The target is a DUF6572 domain-containing protein from Motilimonas.

Target sequence: MSIEQIDQIDLISIDQANETLVLTILDTLPWDDEDVHLFALQCKINKYLDFIKTGEVYQAEPEAQGMRMAIELICKYRPHQAATEFLAKVETMLYDDTRVKFNYGPNLSTGYLDADS

Starting antibody Fv, numbered sequentially along each chain: VH: EVQLQESGPSLVKPSQTLSLTCSVTGDSLTRGQWSWIRKFPGNKLEYMGYINLLGDTYYHPSLKSRISITRDTSKNQYYLQLNSVTTEDTATYYCARIPLDYWGQGTSVTVSS VL: DIVLTQSPATLSVTPGDSVSLSCRASQSVSNYLHWYQQKSHESPRLLIKYASTLESGIPSRFSGSGSGTDFTLSINSVETEDFGMYFCQQLYSPSLTFGGGTKLEIK

Folding the sequences together gives this model.
């Protein structure tokens, strides 16, 4: 699943070393239509926050009880400046308001890909 | 269970500013995208704009010169201001959370002299 | 703006009939299309999200299909409580738009 399925959680994993449940967004979209892309991303992030708030996360992963929560955004393509500014604000806001850690980056195996292909 | 409730005047005179309040319970304004929608006589729905989790706003282009959406996170309320109203702004106004899964009950506003 | 064109404007049916409502977008909206029901003096009720996903609490006689520009809402065996207005709405663009609606009325 990916960001294009806005109402789904793409990946759930546990980082045992840090006692953290990680909810991953798989962002497969290019940044050529930033307004559309950022709107989809805002909706996807809100779905993930609802998943945590309603406790659905503990139904899906009972081992997460008592763990820290993180959202990880894995981008296929490198975000442009407007997107990186938005993501930086999201990181600060989420941690300050909910203690949910947020970060983003490429798939570690492939790095960022070129949007031209 | 997110709940939204509109409040404000039911009658506004032409050329004045329409001011509405949406009170939100069961969710925080910093955890969503919060919108205003209106329904005209004749059942036409018009999306007006939203304020996102960061406080940034997006407005329908036809309203961009007249509309303002703001929030007060400490009261968990967000607001609509629509300047220079005419009788064509007569509608039922709704607040709703994007992706429009939660709606307020709506408040009827008539613009008339 | 992305224009959503709903057809027919009015659909007159007898309870028990099965019906299909059309929504066409002026450009692709992927699967980012929702369907709403609105009865007189009520707020809109979300029926179908993201073209085909049934919202929790909505009867299984409702279904949605399509992607891109052509979308369909189907009601299998219309019940008396189903009469009212139906709207499609796109969430592809941050300038969200609604279709003009289809009125489902008793024949």
């Amino acid at each position: 699943m990916s960001i294009e399925q806005i109402d789904q959680i793409d990946l759930i994993s546990i980082d045992q070393a840090n006692e953290t449940l990680v909810l991953t967004i798989l962002d497969t979209l290019p940044w050529d239509d930033e307004d559309v892309h950022l709107f989809a991303l805002q909706c996807k992030i809100n779905k993930y926050l609802d998943f945590i708030k309603t406790g659905e996360v503990y139904q899906a992963e009972p081992e997460a009880q008592g763990m820290r929560m993180a959202i990880e955004l894995i981008c296929k393509y490198r975000p442009h400046q407007a997107a990186t500014e938005f993501l930086a604000k999201v990181e600060t806001m989420l941690y300050d308001d909910t203690r949910v850690k947020f970060n983003y980056g490429p798939n570690l195996s492939t790095g960022y890909l070129d949007a031209d292909s | 269970e997110v709940q939204l409730q509109e409040s404000g005047p039911s009658l506004v005179k032409p050329s004045q500013t329409l001011s509405l309040t949406c009170s939100v319970t069961g969710d925080s304004l910093t955890r969503g995208q919060w919108s205003w929608i209106r329904k005209f006589p004749g059942n036409k729905l018009e999306y007006m704009g939203y304020i996102n989790l960061l406080g940034d706003t997006y407005y329908h282009p036809s309203l961009k010169s007249r509309i303002s959406i703001t929030r007060d996170t400490s009261k968990n309320q967000y607001y609509l201001q629509l300047n220079s109203v005419t009788t064509e702004d007569t509608a039922t106004y709704y607040c709703a959370r994007i992706p429009l899964d939660y709606w307020g009950q709506g408040t009827s506003v008539t613009v008339s002299s | 703006d992305i224009v959503l064109t709903q057809s027919p404007a009015t659909l007159s049916v007898t309870p028990g009939d099965s019906v299909s409502l059309s929504c066409r977008a002026s450009q692709s909206v992927s699967n980012y299309l929702h369907w709403y029901q609105q009865k007189s003096h009520e707020s809109p009720r979300l029926l179908i999200k993201y073209a085909s996903t049934l919202e929790s609490g909505i009867p299984s006689r409702f279904s949605g299909s399509g992607s891109g520009t052509d979308f369909t809402l189907s009601i299998n065996s219309v019940e008396t409580e189903d009469f009212g207005m139906y709207f499609c709405q796109q969430l592809y663009s941050p300038s969200l738009t609604f279709g003009g609606g289809t009125k489902l009325e008793i024949k």

All structures and binding effects here are predicted by computer, not measured in a laboratory.

Q: Heavy-chain Leu54 lies against target Phe86, Lys89, Val90 and Met93. Light-chain Pro94 and Leu96 touch target Phe39, the proline also reaching Asp35. What's the verdict on heavy-chain p.Leu54Tyr + light-chain p.Pro94Ile + p.Leu96Val?

A: Unfavourable, with much weaker predicted binding. No reliable bound structure emerges. Two hydrophobic patches may be disturbed at once, but no single substitution can be blamed.

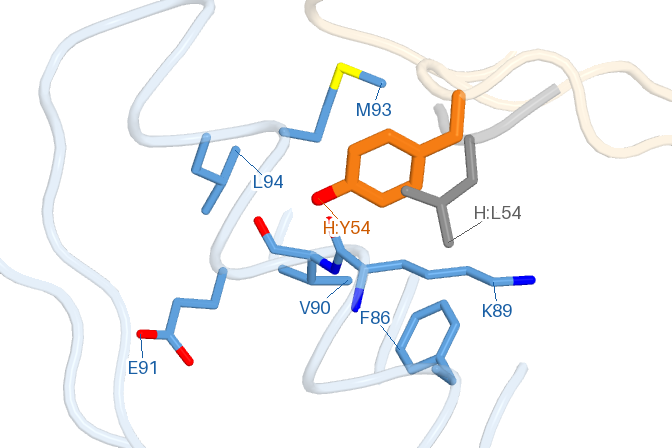
Heavy-chain p.Leu54Tyr overlaid on the earlier pose near target Phe86 and Met93, with the old side chain gray, the new orange and target residues blue. Here and below, any dashes link polar atoms that lie close in one sampled model; some don't hold up in repeat predictions, and the text doesn't count them.

Q: Heavy-chain Arg31 touches target Leu49, Thr98 and the similarly charged Lys53, while light-chain Leu96 meets target Phe39. Should heavy-chain p.Arg31Glu + light-chain p.Leu96Val be avoided?

A: Yes, predicted binding drops. The glutamate forms a salt bridge with target Lys53 and the valine still reaches Phe39. However, hydrogen bonds from heavy-chain Gly26 to target Lys53 and heavy-chain Gln33 to target Asn46 disappear. The shorter valine may also fit less snugly.

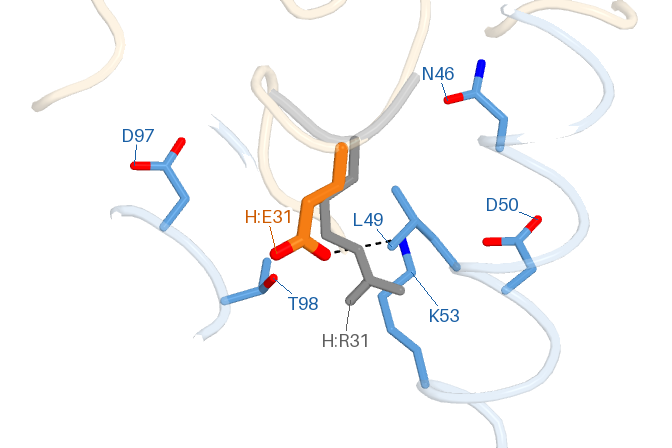
Heavy-chain p.Arg31Glu beside target Leu49, Lys53 and Thr98.

Q: Heavy-chain Arg31 contacts target Leu49, Lys53 and Thr98. Light-chain Tyr50 covers target Ile6 and Asp7, and light-chain Ser93 grazes target Val36 and Phe39. Does heavy-chain p.Arg31Leu + light-chain p.Tyr50Thr + p.Ser93Leu make this a better binder?

A: No, a far worse one is predicted. Heavy-chain Leu31 keeps only target Thr98, light-chain Thr50 only target Ile6, and light-chain Leu93 just brushes target Val36. The same two hydrogen bonds vanish. Thinner packing across both chains probably contributes.

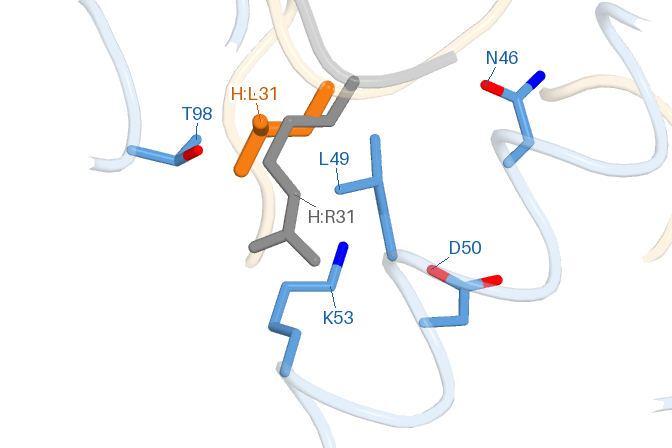
Heavy-chain p.Arg31Leu beside target Leu49, Lys53 and Thr98.

Q: Heavy-chain Tyr50 rests on target Phe39, heavy-chain Tyr58 skims target Gln42, and light-chain Tyr92 meets target Val36. Where does heavy-chain p.Tyr50Pro + p.Tyr58Arg + light-chain p.Tyr92Leu stand relative to the working design?

A: Far behind in predicted binding, with no dependable pose. Proline removes an aromatic ring and could distort the backbone, though this mutant does not isolate its effect.

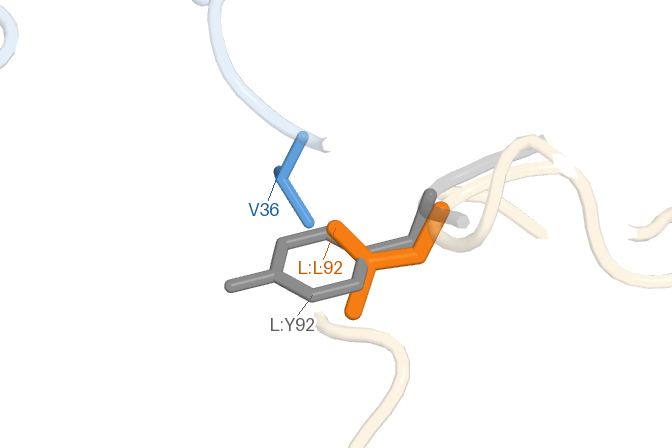
Light-chain p.Tyr92Leu next to target Val36.

Q: Heavy-chain Arg31 sits against target Leu49, Lys53 and Thr98. Should I expect p.Arg31Glu alone to boost binding?

A: No, expect essentially no change. The glutamate gains a salt bridge and a backbone hydrogen bond to target Lys53 but leaves Leu49, and heavy-chain Gly26 and Gln33 again lose their hydrogen bonds. Gains and losses plausibly cancel. This implicates light-chain p.Leu96Val in the earlier double mutant's decline.

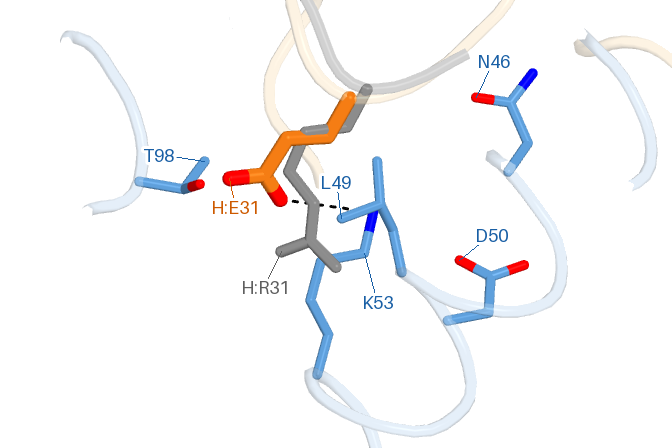
Heavy-chain p.Arg31Glu with target Leu49, Asp50 and Lys53.

Q: Heavy-chain Arg97 forms a salt bridge with target Asp50. Light-chain Asn31 grazes target Glu4, and light-chain Tyr50 covers target Ile6 and Asp7. What's the verdict on heavy-chain p.Arg97Tyr + light-chain p.Asn31Arg + p.Tyr50Phe?

A: Unfavourable, with weaker computed binding. The new tyrosine scarcely reaches target Asp50, while the phenylalanine preserves both contacts. Light-chain Arg31 pairs with target Asp7 and heavy-chain Arg31 with target Asp50, but these salt bridges apparently cannot offset losing the original one and heavy-chain Thr30's contacts.

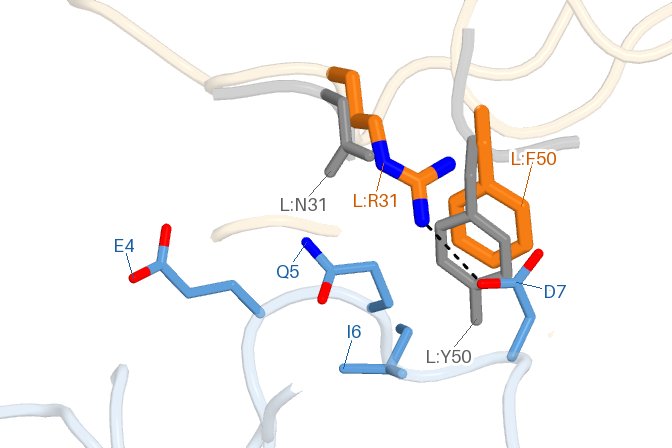
Light-chain p.Tyr50Phe + p.Asn31Arg near target Glu4, Ile6 and Asp7.

Q: Heavy-chain Asn52 hydrogen-bonds to target Gln42. Should p.Asn52Leu be avoided?

A: Yes, predicted binding drops sharply, and the antibody cannot be placed with confidence. Leucine is similar in size but its side chain cannot hydrogen-bond, suggesting that the polar amide matters here.

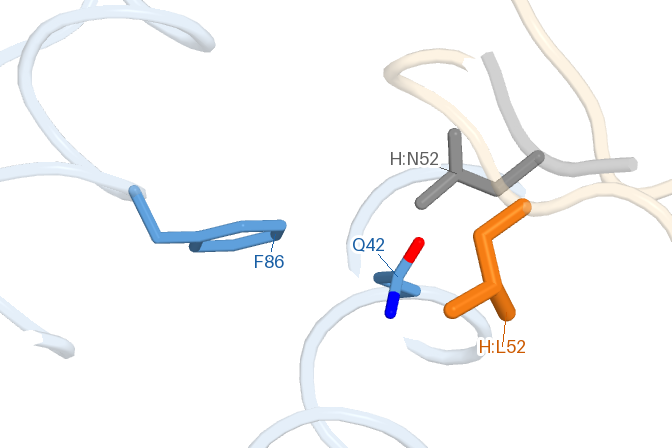
Heavy-chain p.Asn52Leu near target Gln42 and Phe86.

Q: Heavy-chain Gln33 touches target Gln42 and hydrogen-bonds to Asn46. Light-chain Tyr50 covers target Ile6 and Asp7, and light-chain Ser93 skims target Val36 and Phe39. Does heavy-chain p.Gln33Arg + light-chain p.Tyr50Lys + p.Ser93Val make this a better binder?

A: No, a much worse one is expected. No trustworthy pose shows why, although two long, positive side chains may be hard to accommodate.

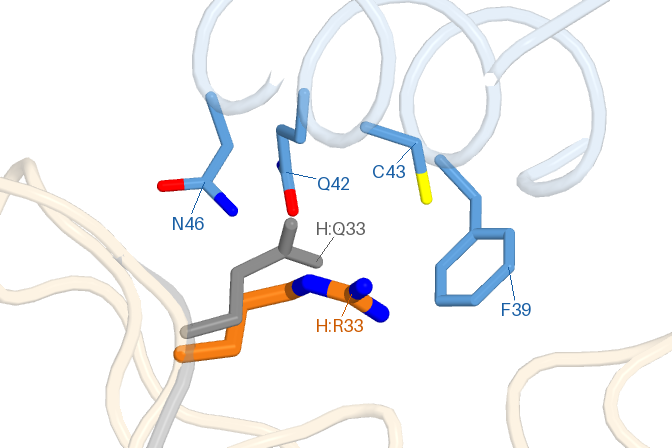
Heavy-chain p.Gln33Arg among target Phe39, Gln42 and Asn46.

Q: Heavy-chain Arg97 pairs with target Asp50. Where does the p.Arg97Asn mutant stand relative to the working design?

A: Behind it in predicted binding. The asparagine makes no lasting target contact, and heavy-chain Gln33 loses its hydrogen bond to target Asn46. A short, neutral side chain seems unable to replace arginine's reach and charge.

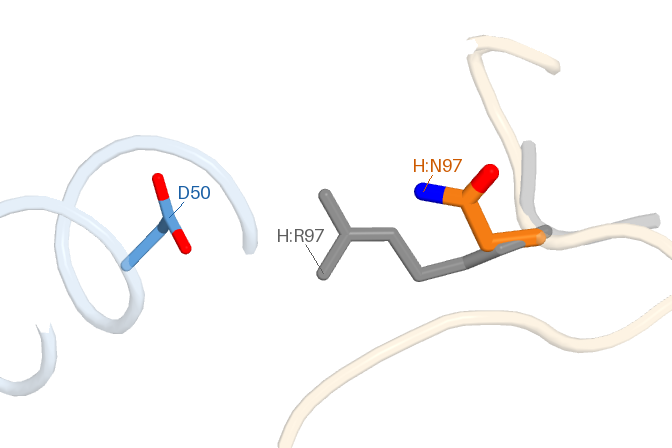
Heavy-chain p.Arg97Asn with target Asp50.

Q: Light-chain Tyr32 and Tyr92 lean on target Ile6 and Val36, respectively. Should I expect p.Tyr32Leu + p.Tyr92Met to boost binding?

A: No, expect about the same binding. The leucine retains target Ile6, the methionine only brushes Val36 and Phe39, and heavy-chain Asn52 adds packing against target Gln42. Neither aromatic ring appears essential.

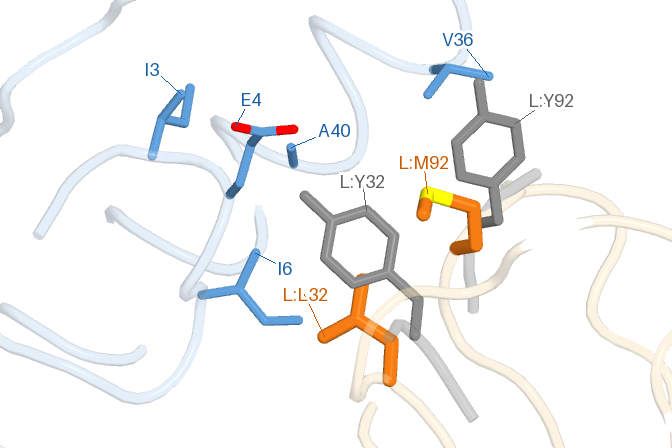
Light-chain p.Tyr32Leu + p.Tyr92Met near target Ile6 and Val36.

Q: Heavy-chain Thr30 touches target Met93 and hydrogen-bonds to Asp97, while light-chain Leu96 meets target Phe39. What's the verdict on heavy-chain p.Thr30Arg + light-chain p.Leu96Glu?

A: Strongly unfavourable, with far weaker predicted binding and no convincing pose. Burying a charge against phenylalanine could be costly, as could crowding arginine into threonine's space.

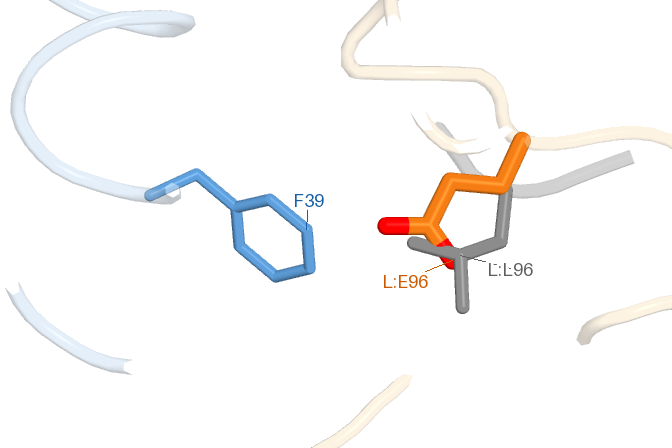
Light-chain p.Leu96Glu overlaid on the earlier pose beside target Phe39.

Q: Heavy-chain Leu54 contacts target Phe86, Lys89, Val90 and Met93, whereas heavy-chain Asp56 has no stable target partner. Light-chain Ser93 grazes target Val36 and Phe39. Should heavy-chain p.Leu54Val + p.Asp56Glu + light-chain p.Ser93Thr be avoided?

A: No, it boosts predicted binding, and all three substitutions enter the working design. The valine and threonine keep their predecessors' contacts, while the glutamate, one carbon longer than aspartate, forms a salt bridge with target Lys89. That bridge is a plausible cause, though it is not tested alone.

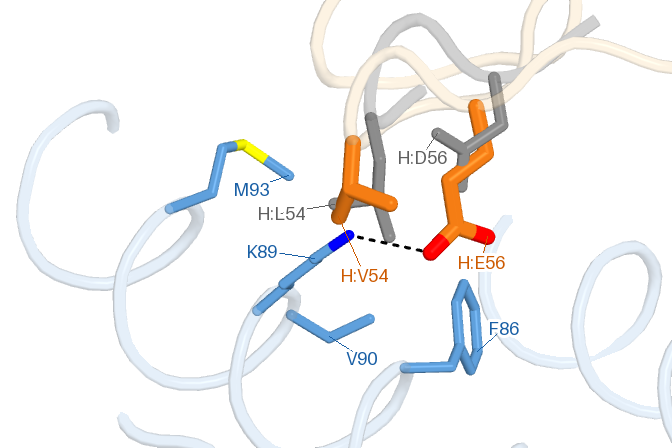
Heavy-chain p.Leu54Val + p.Asp56Glu with target Phe86, Lys89, Val90 and Met93.

Q: Heavy-chain Gly32 lightly touches target Asn46. Does p.Gly32Ala make the working design a better binder?

A: Yes, it is predicted to, and the substitution is carried forward. The contacts do not explain this: alanine still only grazes target Asn46, and heavy-chain Gln33 loses its hydrogen bond to that residue. Replacing flexible glycine may steady the loop.

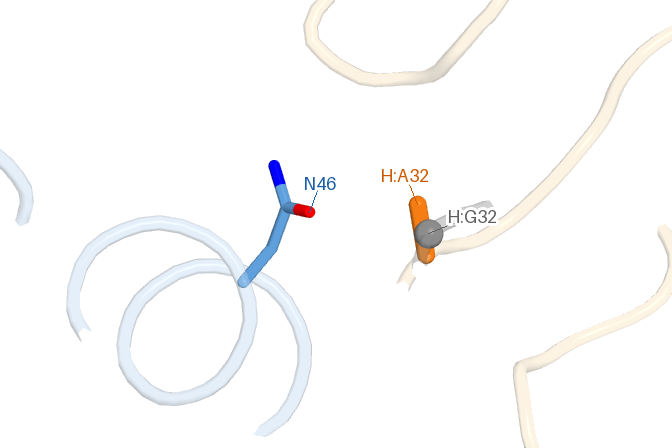
Heavy-chain p.Gly32Ala next to target Asn46.

Q: Heavy-chain Gln33 now rests against target Gln42 and hydrogen-bonds to its backbone. Where does p.Gln33Asn stand relative to the working design?

A: Roughly level in computed binding, so glutamine stays. The asparagine hydrogen-bonds to target Gln42 and Asn46, suggesting that either amide suits this polar stretch of helix.

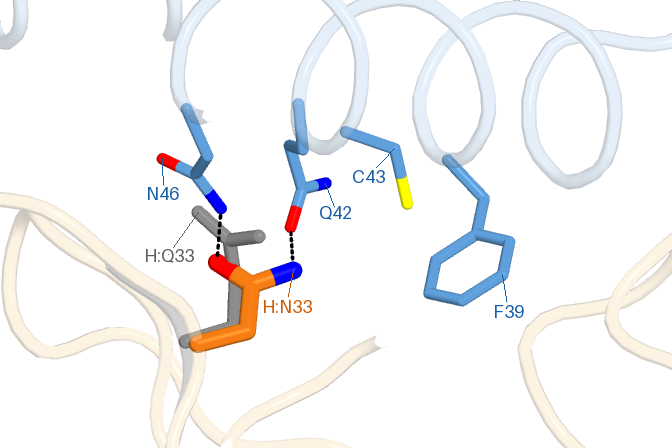
Heavy-chain p.Gln33Asn near target Gln42 and Asn46.

Q: Heavy-chain Arg97 still pairs with target Asp50, but now also lies near the target's positive Lys53. Should I expect p.Arg97Leu to boost binding?

A: No, expect a decline. The leucine finds no steady target partner. Although several like-charge encounters disappear, losing the salt bridge probably costs more, consistent with the asparagine and tyrosine mutants.

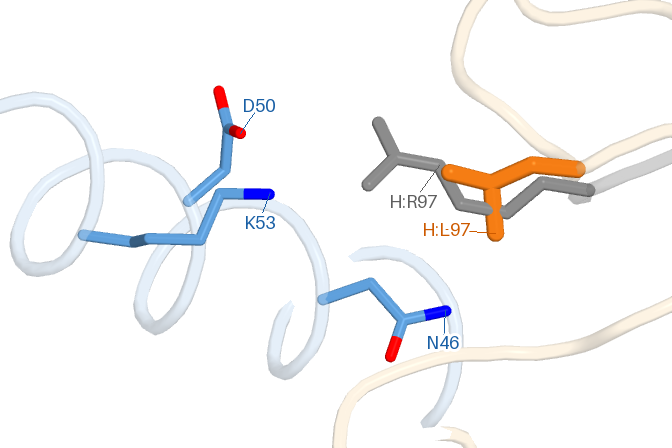
Heavy-chain p.Arg97Leu with target Asn46, Asp50 and Lys53.

Q: Heavy-chain Tyr58 now makes no persistent target contact, while light-chain Tyr32 touches target Ile6 and hydrogen-bonds to the backbone of Glu4. What's the verdict on heavy-chain p.Tyr58His + light-chain p.Tyr32Lys?

A: Favourable: predicted binding improves, and both substitutions are kept. The lysine preserves both interactions and the histidine adds none, so the contacts leave the gain unexplained. A positive charge may suit the target's acidic N-terminal loop, but either substitution could be responsible.

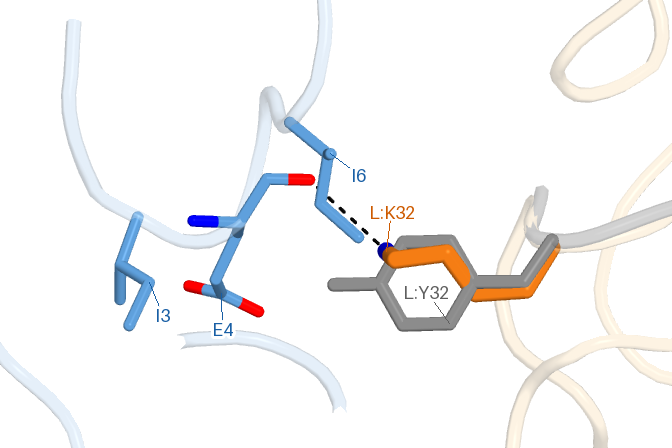
Light-chain p.Tyr32Lys beside target Ile3, Glu4 and Ile6.

The best design overall carries heavy-chain p.Gly32Ala + p.Leu54Val + p.Asp56Glu + p.Tyr58His and light-chain p.Tyr32Lys + p.Ser93Thr. It is predicted to bind far better than the starting antibody, with a confidently modelled interface.

Final sequence: VH: EVQLQESGPSLVKPSQTLSLTCSVTGDSLTRAQWSWIRKFPGNKLEYMGYINLVGETHYHPSLKSRISITRDTSKNQYYLQLNSVTTEDTATYYCARIPLDYWGQGTSVTVSS VL: DIVLTQSPATLSVTPGDSVSLSCRASQSVSNKLHWYQQKSHESPRLLIKYASTLESGIPSRFSGSGSGTDFTLSINSVETEDFGMYFCQQLYTPSLTFGGGTKLEIK

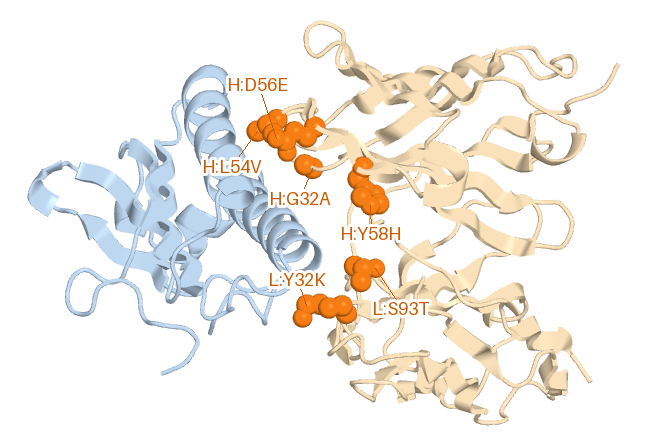
The final complex, with the target pale blue, the antibody pale orange and the substituted side chains as orange spheres.

Against this target, the predictions favour a hydrophobic cradle for target Phe39, built from heavy-chain Tyr50 and Ile98 and light-chain Leu91, Pro94 and Leu96. They also favour an aliphatic side chain at heavy-chain 54 against target Phe86 and Val90. The main polar anchors appear to be heavy-chain Asn52 for target Gln42 and heavy-chain Arg97 for target Asp50, supported by heavy-chain Thr30 for target Asp97 and an amide at heavy-chain 33. Alanine is preferred to glycine at heavy-chain 32. Heavy-chain Glu56 facing target Lys89 and light-chain Lys32 beside target Glu4 look useful, though each is seen only in combination.

The predictions argue against leucine at heavy-chain 52, uncharged residues at heavy-chain 97 and probably a smaller or acidic residue at light-chain 96. Less certainly, because the evidence comes from combined substitutions, they discourage proline at heavy-chain 50, tyrosine at heavy-chain 54 and arginine at heavy-chain 30 or 33.